Mutational analysis of a minibinder designed against Spindlin-1-like

The target is Spindlin-1-like, from Gnathostomata.

Target sequence: MMSKKRGRKRSSGELSDTLTPDPNSIVGVRIQHNWRERGNQSKWKGTVLDRLSVNPSLFMVKYDGFDCVYGIELFKDERVSNLQVLSESVVNNKIRIPPEAEELVGKAVEHLFEKEDGEKNEWRGMVLSRAPIMTNWYYITYEKDPVLYMYQLWDDYADGDLRILPEAGNLCLTKGD

Starting binder sequence: MSALDRFIEYLMRNADEIQYRAKKAINGDDDDDDDDDDHGTMFRLMEDYNNDLRRKLGARKSPKIVFFIIR

Backbone model:
Amino acid sequence: MMSKKRGRKRSSGELSDTLTPDPNSIVGVRIQHNWRERGNQSKWKGTVLDRLSVNPSLFMVKYDGFDCVYGIELFKDERVSNLQVLSESVVNNKIRIPPEAEELVGKAVEHLFEKEDGEKNEWRGMVLSRAPIMTNWYYITYEKDPVLYMYQLWDDYADGDLRILPEAGNLCLTKGD
Amino acid sequence: MSALDRFIEYLMRNADEIQYRAKKAINGDDDDDDDDDDHGTMFRLMEDYNNDLRRKLGARKSPKIVFFIIR
Repeated sequence: MMSKKRGRKRSSGELSDTLTPDPNSIVGVRIQHNWRERGNQSKWKGTVLDRLSVNPSLFMVKYDGFDCVYGIELFKDERVSNLQVLSESVVNNKIRIPPEAEELVGKAVEHLFEKEDGEKNEWRGMVLSRAPIMTNWYYITYEKDPVLYMYQLWDDYADGDLRILPEAGNLCLTKGD
Repeated sequence: MSALDRFIEYLMRNADEIQYRAKKAINGDDDDDDDDDDHGTMFRLMEDYNNDLRRKLGARKSPKIVFFIIR
């Protein structure tokens, strides 16, 4: 009788899906959780990119399959359940950081976008900060749409789609006063 | 306090205005009895806003809009 040997994958010492998430150590960690919406539940996987110092209940999450970044109260929002750690750390030291990385923070830029008809339009923006875990990402806002964006700005620079202006940018906090 | 922190405080103080602008950008000026219940979370509204922005700016690179989901 001939025995058949199967290949075997190593999995000993792997993190358990039942690890309790800790808000003090979840930045840079892959997570999954359920999301309840109008009686329906769905499962979401993502990476925790940041925790906001000005509102520490908010965590910035990039979900798999979604283009936006969401600031969500992972530990307080009742629509979030079964929050689990999928891996302990997303190591960001593999990302090549150019020597000029800190020089971008605080600068005004012109960011080139191309419309469907081929017309190009430059959006003037201000680089607000560099992201802590995905350090090739930057927080940025624009005069033409003054909400919060995140971009991998050096990729756009390499494509010729970003021009760094010689003067420091001003944060436009429009208050109407 | 950093420039990012000041800007986030601005966004949080003006969250209703920002949501209104996002709805207007998706729906235009049509203020029909809308489907707030189907867009009852900011999550879906913000993805629709981002998709609309991508169409207007071109698909070459998507902007990564940051949205705050707060009850």

All structures and outcomes below are predictions of a structural model, plausible but untested by experiment.

1. The mutation K64->G, in the loop before the binder's strand, ranks far higher than the starting design and becomes the reference. Lysine formed a salt bridge with target D67, lay against W137 and shared a backbone hydrogen bond with M150; glycine only grazes this area. Binder I65 gains contact with target W137, and its backbone bond to target V69 passes to binder V66. The strand thus appears to slip by one residue, perhaps because flexible glycine permits a better register.

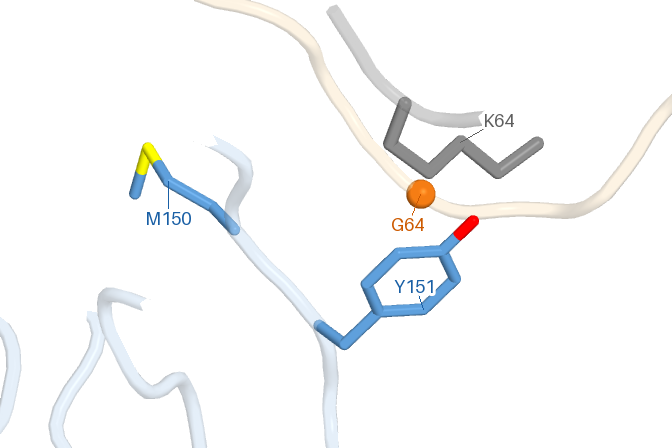
K64->G near target M150 and Y151, with the old binder overlaid on the new pose (old side chain gray, new residue orange, target residues blue). Here and below, any dashes link polar atoms that lie close in one sampled model; only those that persist from model to model count as bonds in the text.

2. With E9->D in the binder's first helix, the modelled interaction gets weaker, and the reference is unchanged. Glutamate rests against target V54, whereas aspartate makes no lasting contact. The charge is the same, so the shorter reach is a plausible cause, although binder I70 also loses contact with target I72.

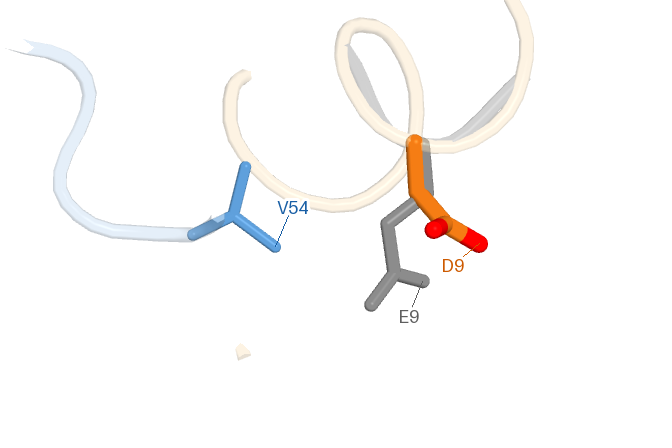
E9->D beside target V54.

3. E47->D, in the binder's second helix, is predicted to be tolerated but is not adopted. Aspartate gives up packing against target D67 and C68, yet still touches F66 and hydrogen-bonds to the D67 backbone. These surviving contacts may be what matters most at this position.

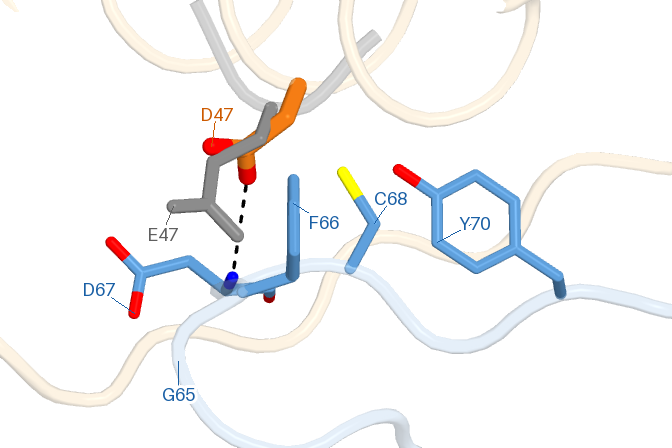
E47->D with target F66, D67, C68 and Y70.

4. This variant combines K23->R in the binder's first helix with V66->R in its strand. It is predicted to bind better and becomes the reference. Binder R66 keeps valine's backbone bond to target V69 and its contact with Y149, while adding a salt bridge to D145, a hydrogen bond to Y149 and packing against V147. Arginine suits such a site, having a long aliphatic stem and a charged tip. Binder position 23, previously without stable contact, now brings a positive charge near target R38. The contacts point to the strand mutation, but this variant cannot separate the two.

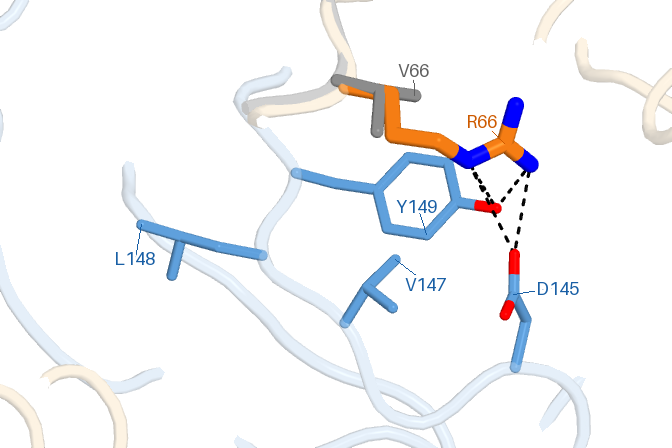
V66->R with target D145, V147, L148 and Y149.

5. F67->S, in the binder's strand, is predicted to be severely damaging and is discarded. Phenylalanine sits among target M60, V69, Y139, L148, Y149 and M150, with its backbone paired to L148. With serine, the binder cannot be placed reliably. A small polar side chain probably leaves this hydrophobic pocket unfilled.

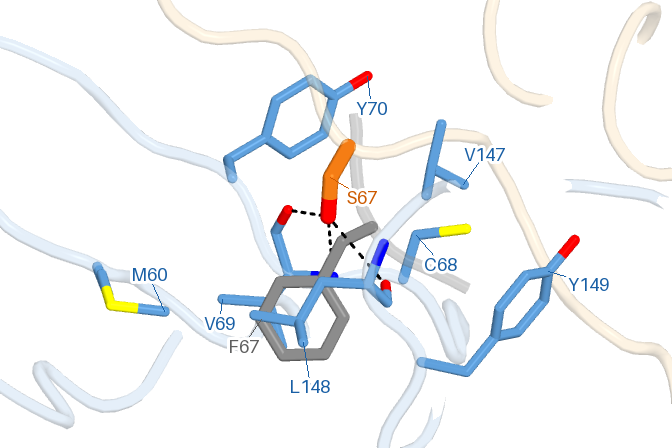
F67->S among target M60, V69, L148 and Y149.

6. The ranking hardly moves with R23->N in the binder's first helix, and the reference stands. Asparagine removes the like-charge pairing with target R38 and forms no stable contact of its own. Arginine seems dispensable here, which supports V66->R as the source of the gain in variant 4.

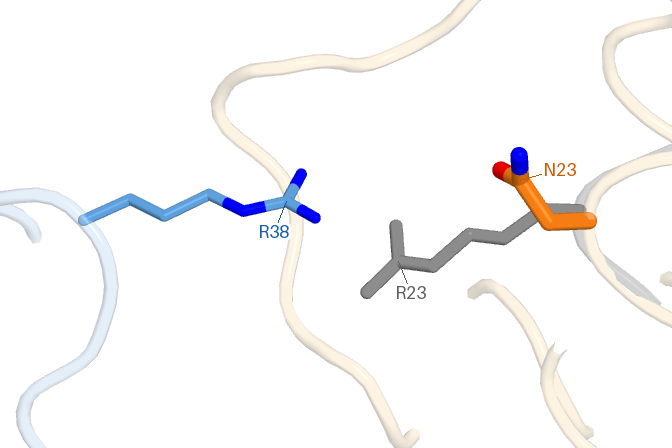
R23->N near target R38.

7. R66->H, in the binder's strand, ranks far lower, so arginine stays. Histidine preserves the backbone bond to target V69 and still leans on Y149, but loses the D145 salt bridge, the Y149 hydrogen bond and the V147 contact. Valine lacked the same interactions, suggesting that this site rewards length combined with positive charge.

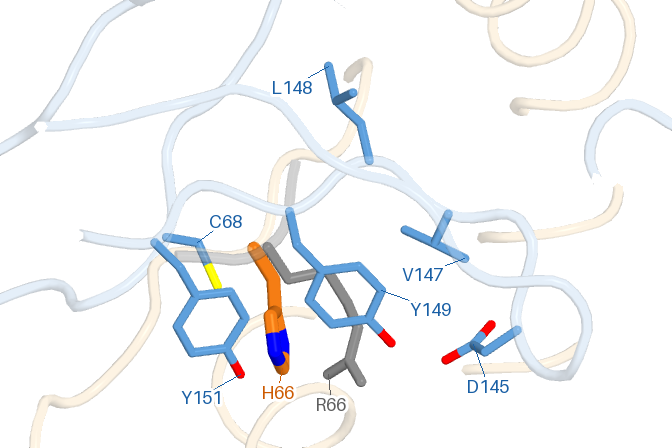
R66->H with target D145, V147 and Y149.

8. The variant carrying F43->V, early in the binder's second helix, is predicted to bind far worse and is set aside. Phenylalanine nestles among target W35, W44, Y63, F66, Y70 and I72, a largely aromatic cluster, and its backbone hydrogen-bonds to Y70. Valine may fit this cluster poorly, but the model yields no dependable complex from which to judge the cause.

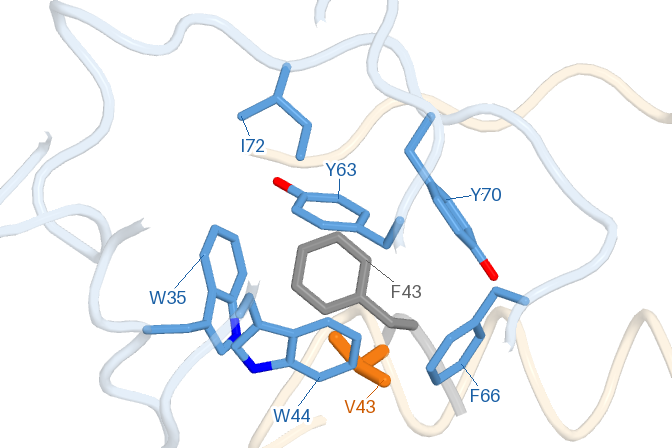
F43->V overlaid on the earlier design's pose, with target W35, W44, Y63, F66 and Y70.

9. I65->Y, at the start of the binder's strand, is predicted to be advantageous and enters the reference. Tyrosine retains the contacts with target V69, W137 and M150, including the backbone bond to M150, and trades C68 for K62 and D67. A ring with a polar tip probably suits this border between hydrophobic and charged surface.

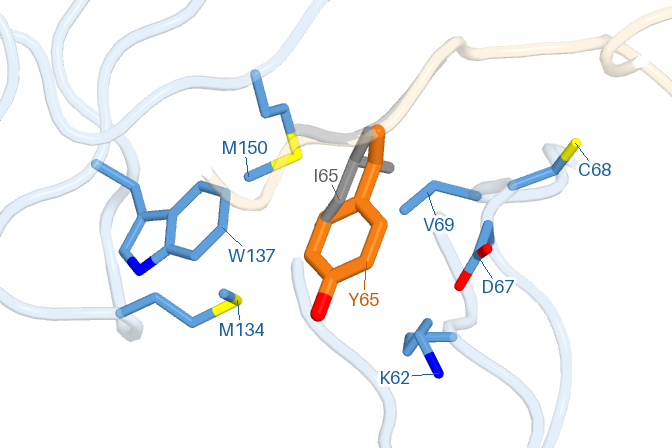
I65->Y with target K62, D67, V69, W137 and M150.

10. Four binder mutations come together: F7->I in the first helix, T41->P in the loop after it, and R44->Q and E47->N in the second helix. The modelled interaction gets stronger, and all four are carried forward. Binder I7 stays on target L128, T141 and V147 and exchanges P146 for L148. The proline keeps target W44 but leaves W35, and the glutamine touches target F66 as arginine did. The asparagine keeps the bond to the target D67 backbone while removing a negative charge beside that acidic residue. Reduced repulsion may contribute, but no single mutation can be credited.

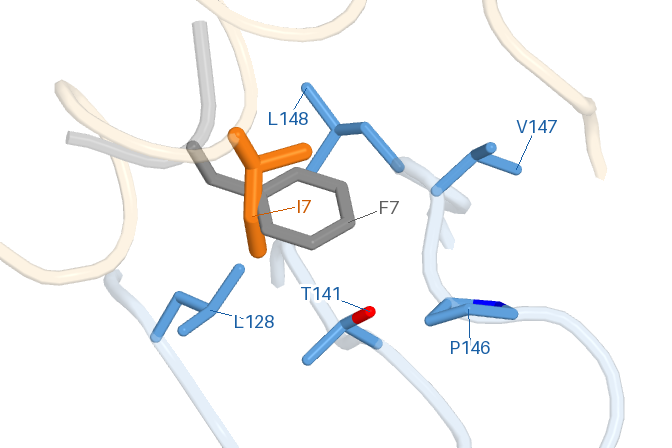
F7->I with target L128, T141, P146, V147 and L148.

11. In the binder's strand, F67->Y is predicted to be harmless, without displacing the reference. Tyrosine reproduces phenylalanine's pocket contacts and its backbone bond to target L148. Set beside the serine result, this suggests that the pocket needs a bulky ring and can accommodate an added hydroxyl.

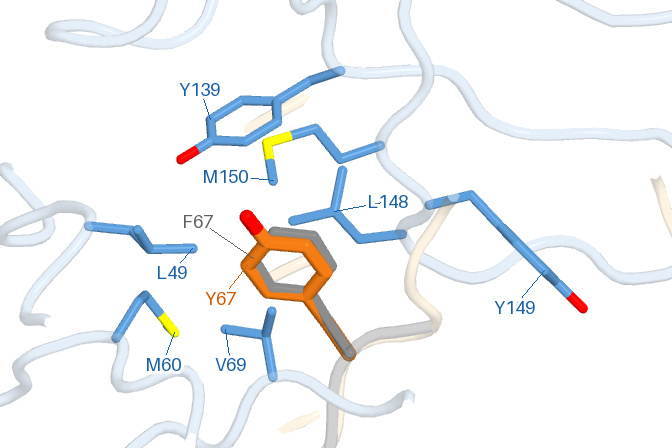
F67->Y among target M60, V69, Y139, L148 and M150.

12. Pairing Y65->K with F68->E in the binder's strand is predicted to be very harmful, and neither is kept. In the reference, binder Y65 covers the patch around target W137, while binder F68 lies on target C68 and Y70 and makes backbone bonds with V69 and G71. The variant has no trustworthy bound arrangement. Exchanging two rings for charged side chains probably undermines the strand's packing, although either mutation could be chiefly responsible.

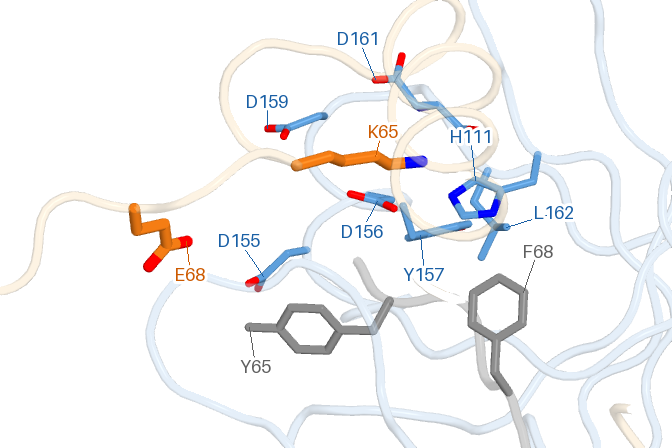
Y65->K and F68->E overlaid on the earlier design's pose, with target H111, D156, D159 and D161.

13. A3->R in the binder's first helix accompanies F43->P, R55->K and L57->F in the second. The variant ranks about level with the reference, which is retained. The arginine reaches target L128, the lysine keeps target E116, and the new phenylalanine only skims target W123, where leucine packed. Proline loses target Y63 and I72 but holds W35, W44 and Y70, along with the backbone bond to Y70. An aromatic ring at binder position 43 is therefore not essential in this combination, and size alone cannot explain the valine result. Proline may suit the start of a helix better than branched valine does.

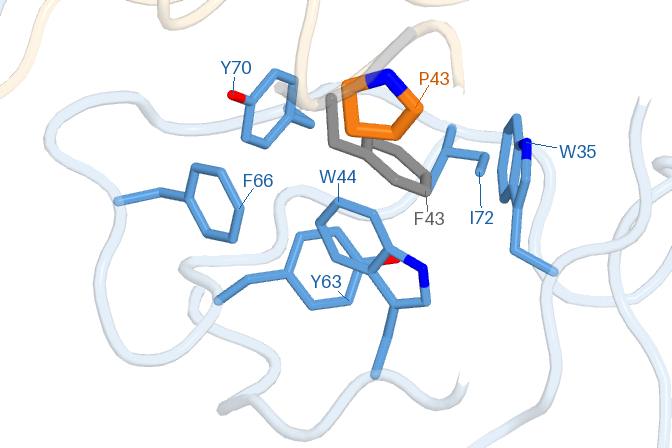
F43->P with target W35, W44, Y63, Y70 and I72.

14. D5->Q, in the binder's first helix, leaves predicted binding essentially unchanged and is not taken up. Both side chains rest on target V54, although binder E9 loses its contact there in the variant. A negative charge appears unnecessary at binder position 5.

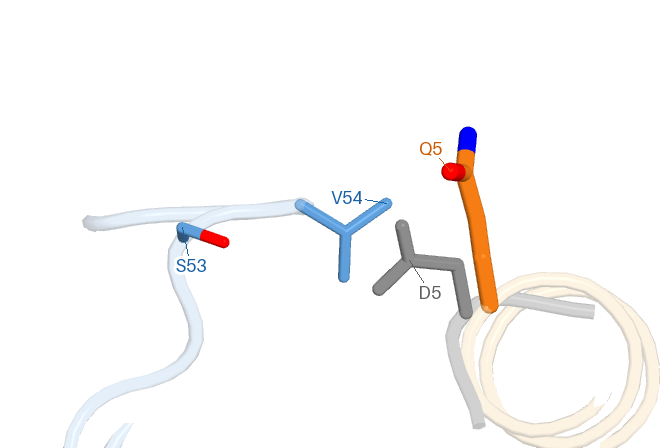
D5->Q beside target S53 and V54.

15. The binder loop mutations D37->N and R60->K are together predicted to be tolerated, and the reference remains. The asparagine merely brushes target R38, where aspartate had no stable contact. Lysine loses arginine's hydrogen bond to target H111 and salt bridge to D156, but preserves the D161 salt bridge, the bond to the L112 backbone and packing against H111, F113 and Y151. Either long cation seems able to serve this aromatic, acidic site.

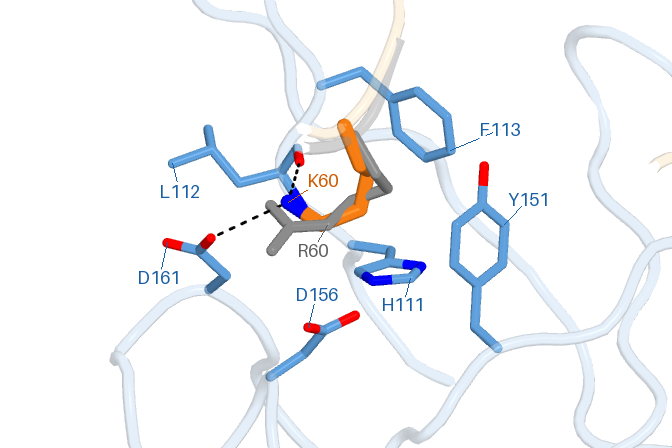
R60->K with target H111, F113, Y151, D156 and D161.

16. M42->V, at the start of the binder's second helix, makes no appreciable difference to the ranking and is not retained. Valine adds contact with target W35 and keeps the hydrogen bond to E37. That bond uses the binder's backbone, which may explain why the side chain matters little.

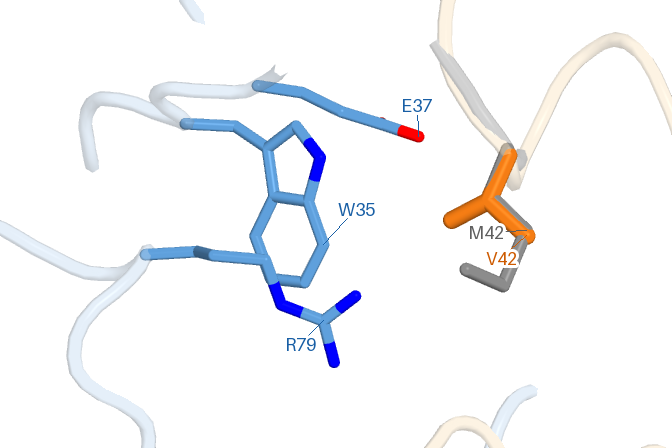
M42->V with target W35, E37 and R79.

17. With A3->L in the binder's first helix, the modelled interaction is about as strong as before, and alanine stays. Leucine settles against target L128, which alanine scarcely reached, while binder R54 loses its contacts with target Y149. As with arginine in variant 13, extra contact at this position brings no evident net benefit.

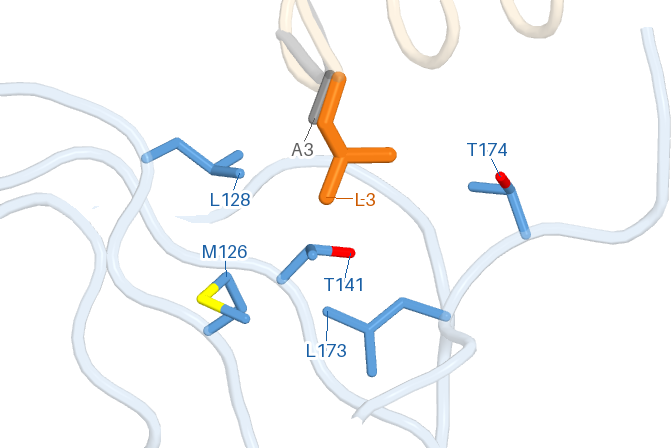
A3->L near target M126, L128 and T141.

The best design overall is variant 10, which ranks far higher than the start and has a confidently predicted interface. It carries F7->I, K23->R, T41->P, R44->Q, E47->N, K64->G, I65->Y and V66->R.

Final binder sequence: MSALDRIIEYLMRNADEIQYRARKAINGDDDDDDDDDDHGPMFQLMNDYNNDLRRKLGARKSPGYRFFIIR

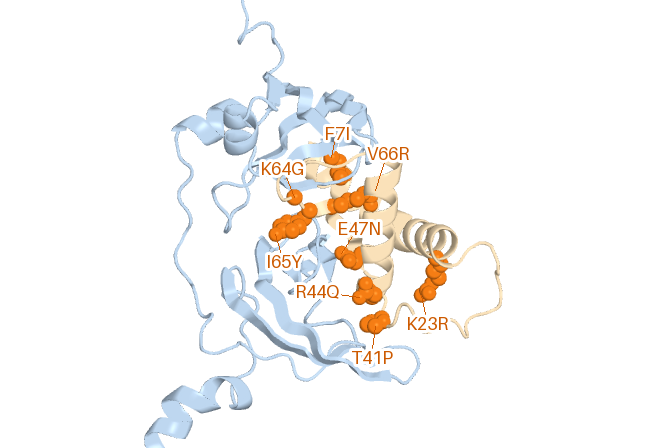
The final complex, with the target pale blue, the binder pale orange and side chains that differ from the start as orange spheres.

The predictions favor a binder whose strand pairs with the target backbone on both sides, at V69 and G71 and at L148 and M150, and is preceded by glycine at binder position 64. Along that strand, they favor tyrosine at 65 for the surface between target W137 and K62, arginine at 66 to reach target D145 and Y149, and phenylalanine or tyrosine at 67 for the pocket around target M60. Binder F68 is also worth preserving, although it was never mutated alone.

Outside the strand, the modelled interface rests on hydrophobic binder residues 4, 7 and 8, and on binder position 43 in the aromatic cluster around target W35 and Y70. Phenylalanine fits there, and proline is tolerated in the one combination examined. A long cation appears to suit binder position 60 near target D161, and a polar side chain at binder position 47 can bond to the target D67 backbone.

The predictions argue strongly against serine at binder position 67, histidine at 66, valine at 43 and the pairing of lysine at 65 with glutamate at 68, and less strongly against shortening binder E9 to aspartate. The substitutions examined at binder positions 3, 5, 23 and 42 suggest more freedom there.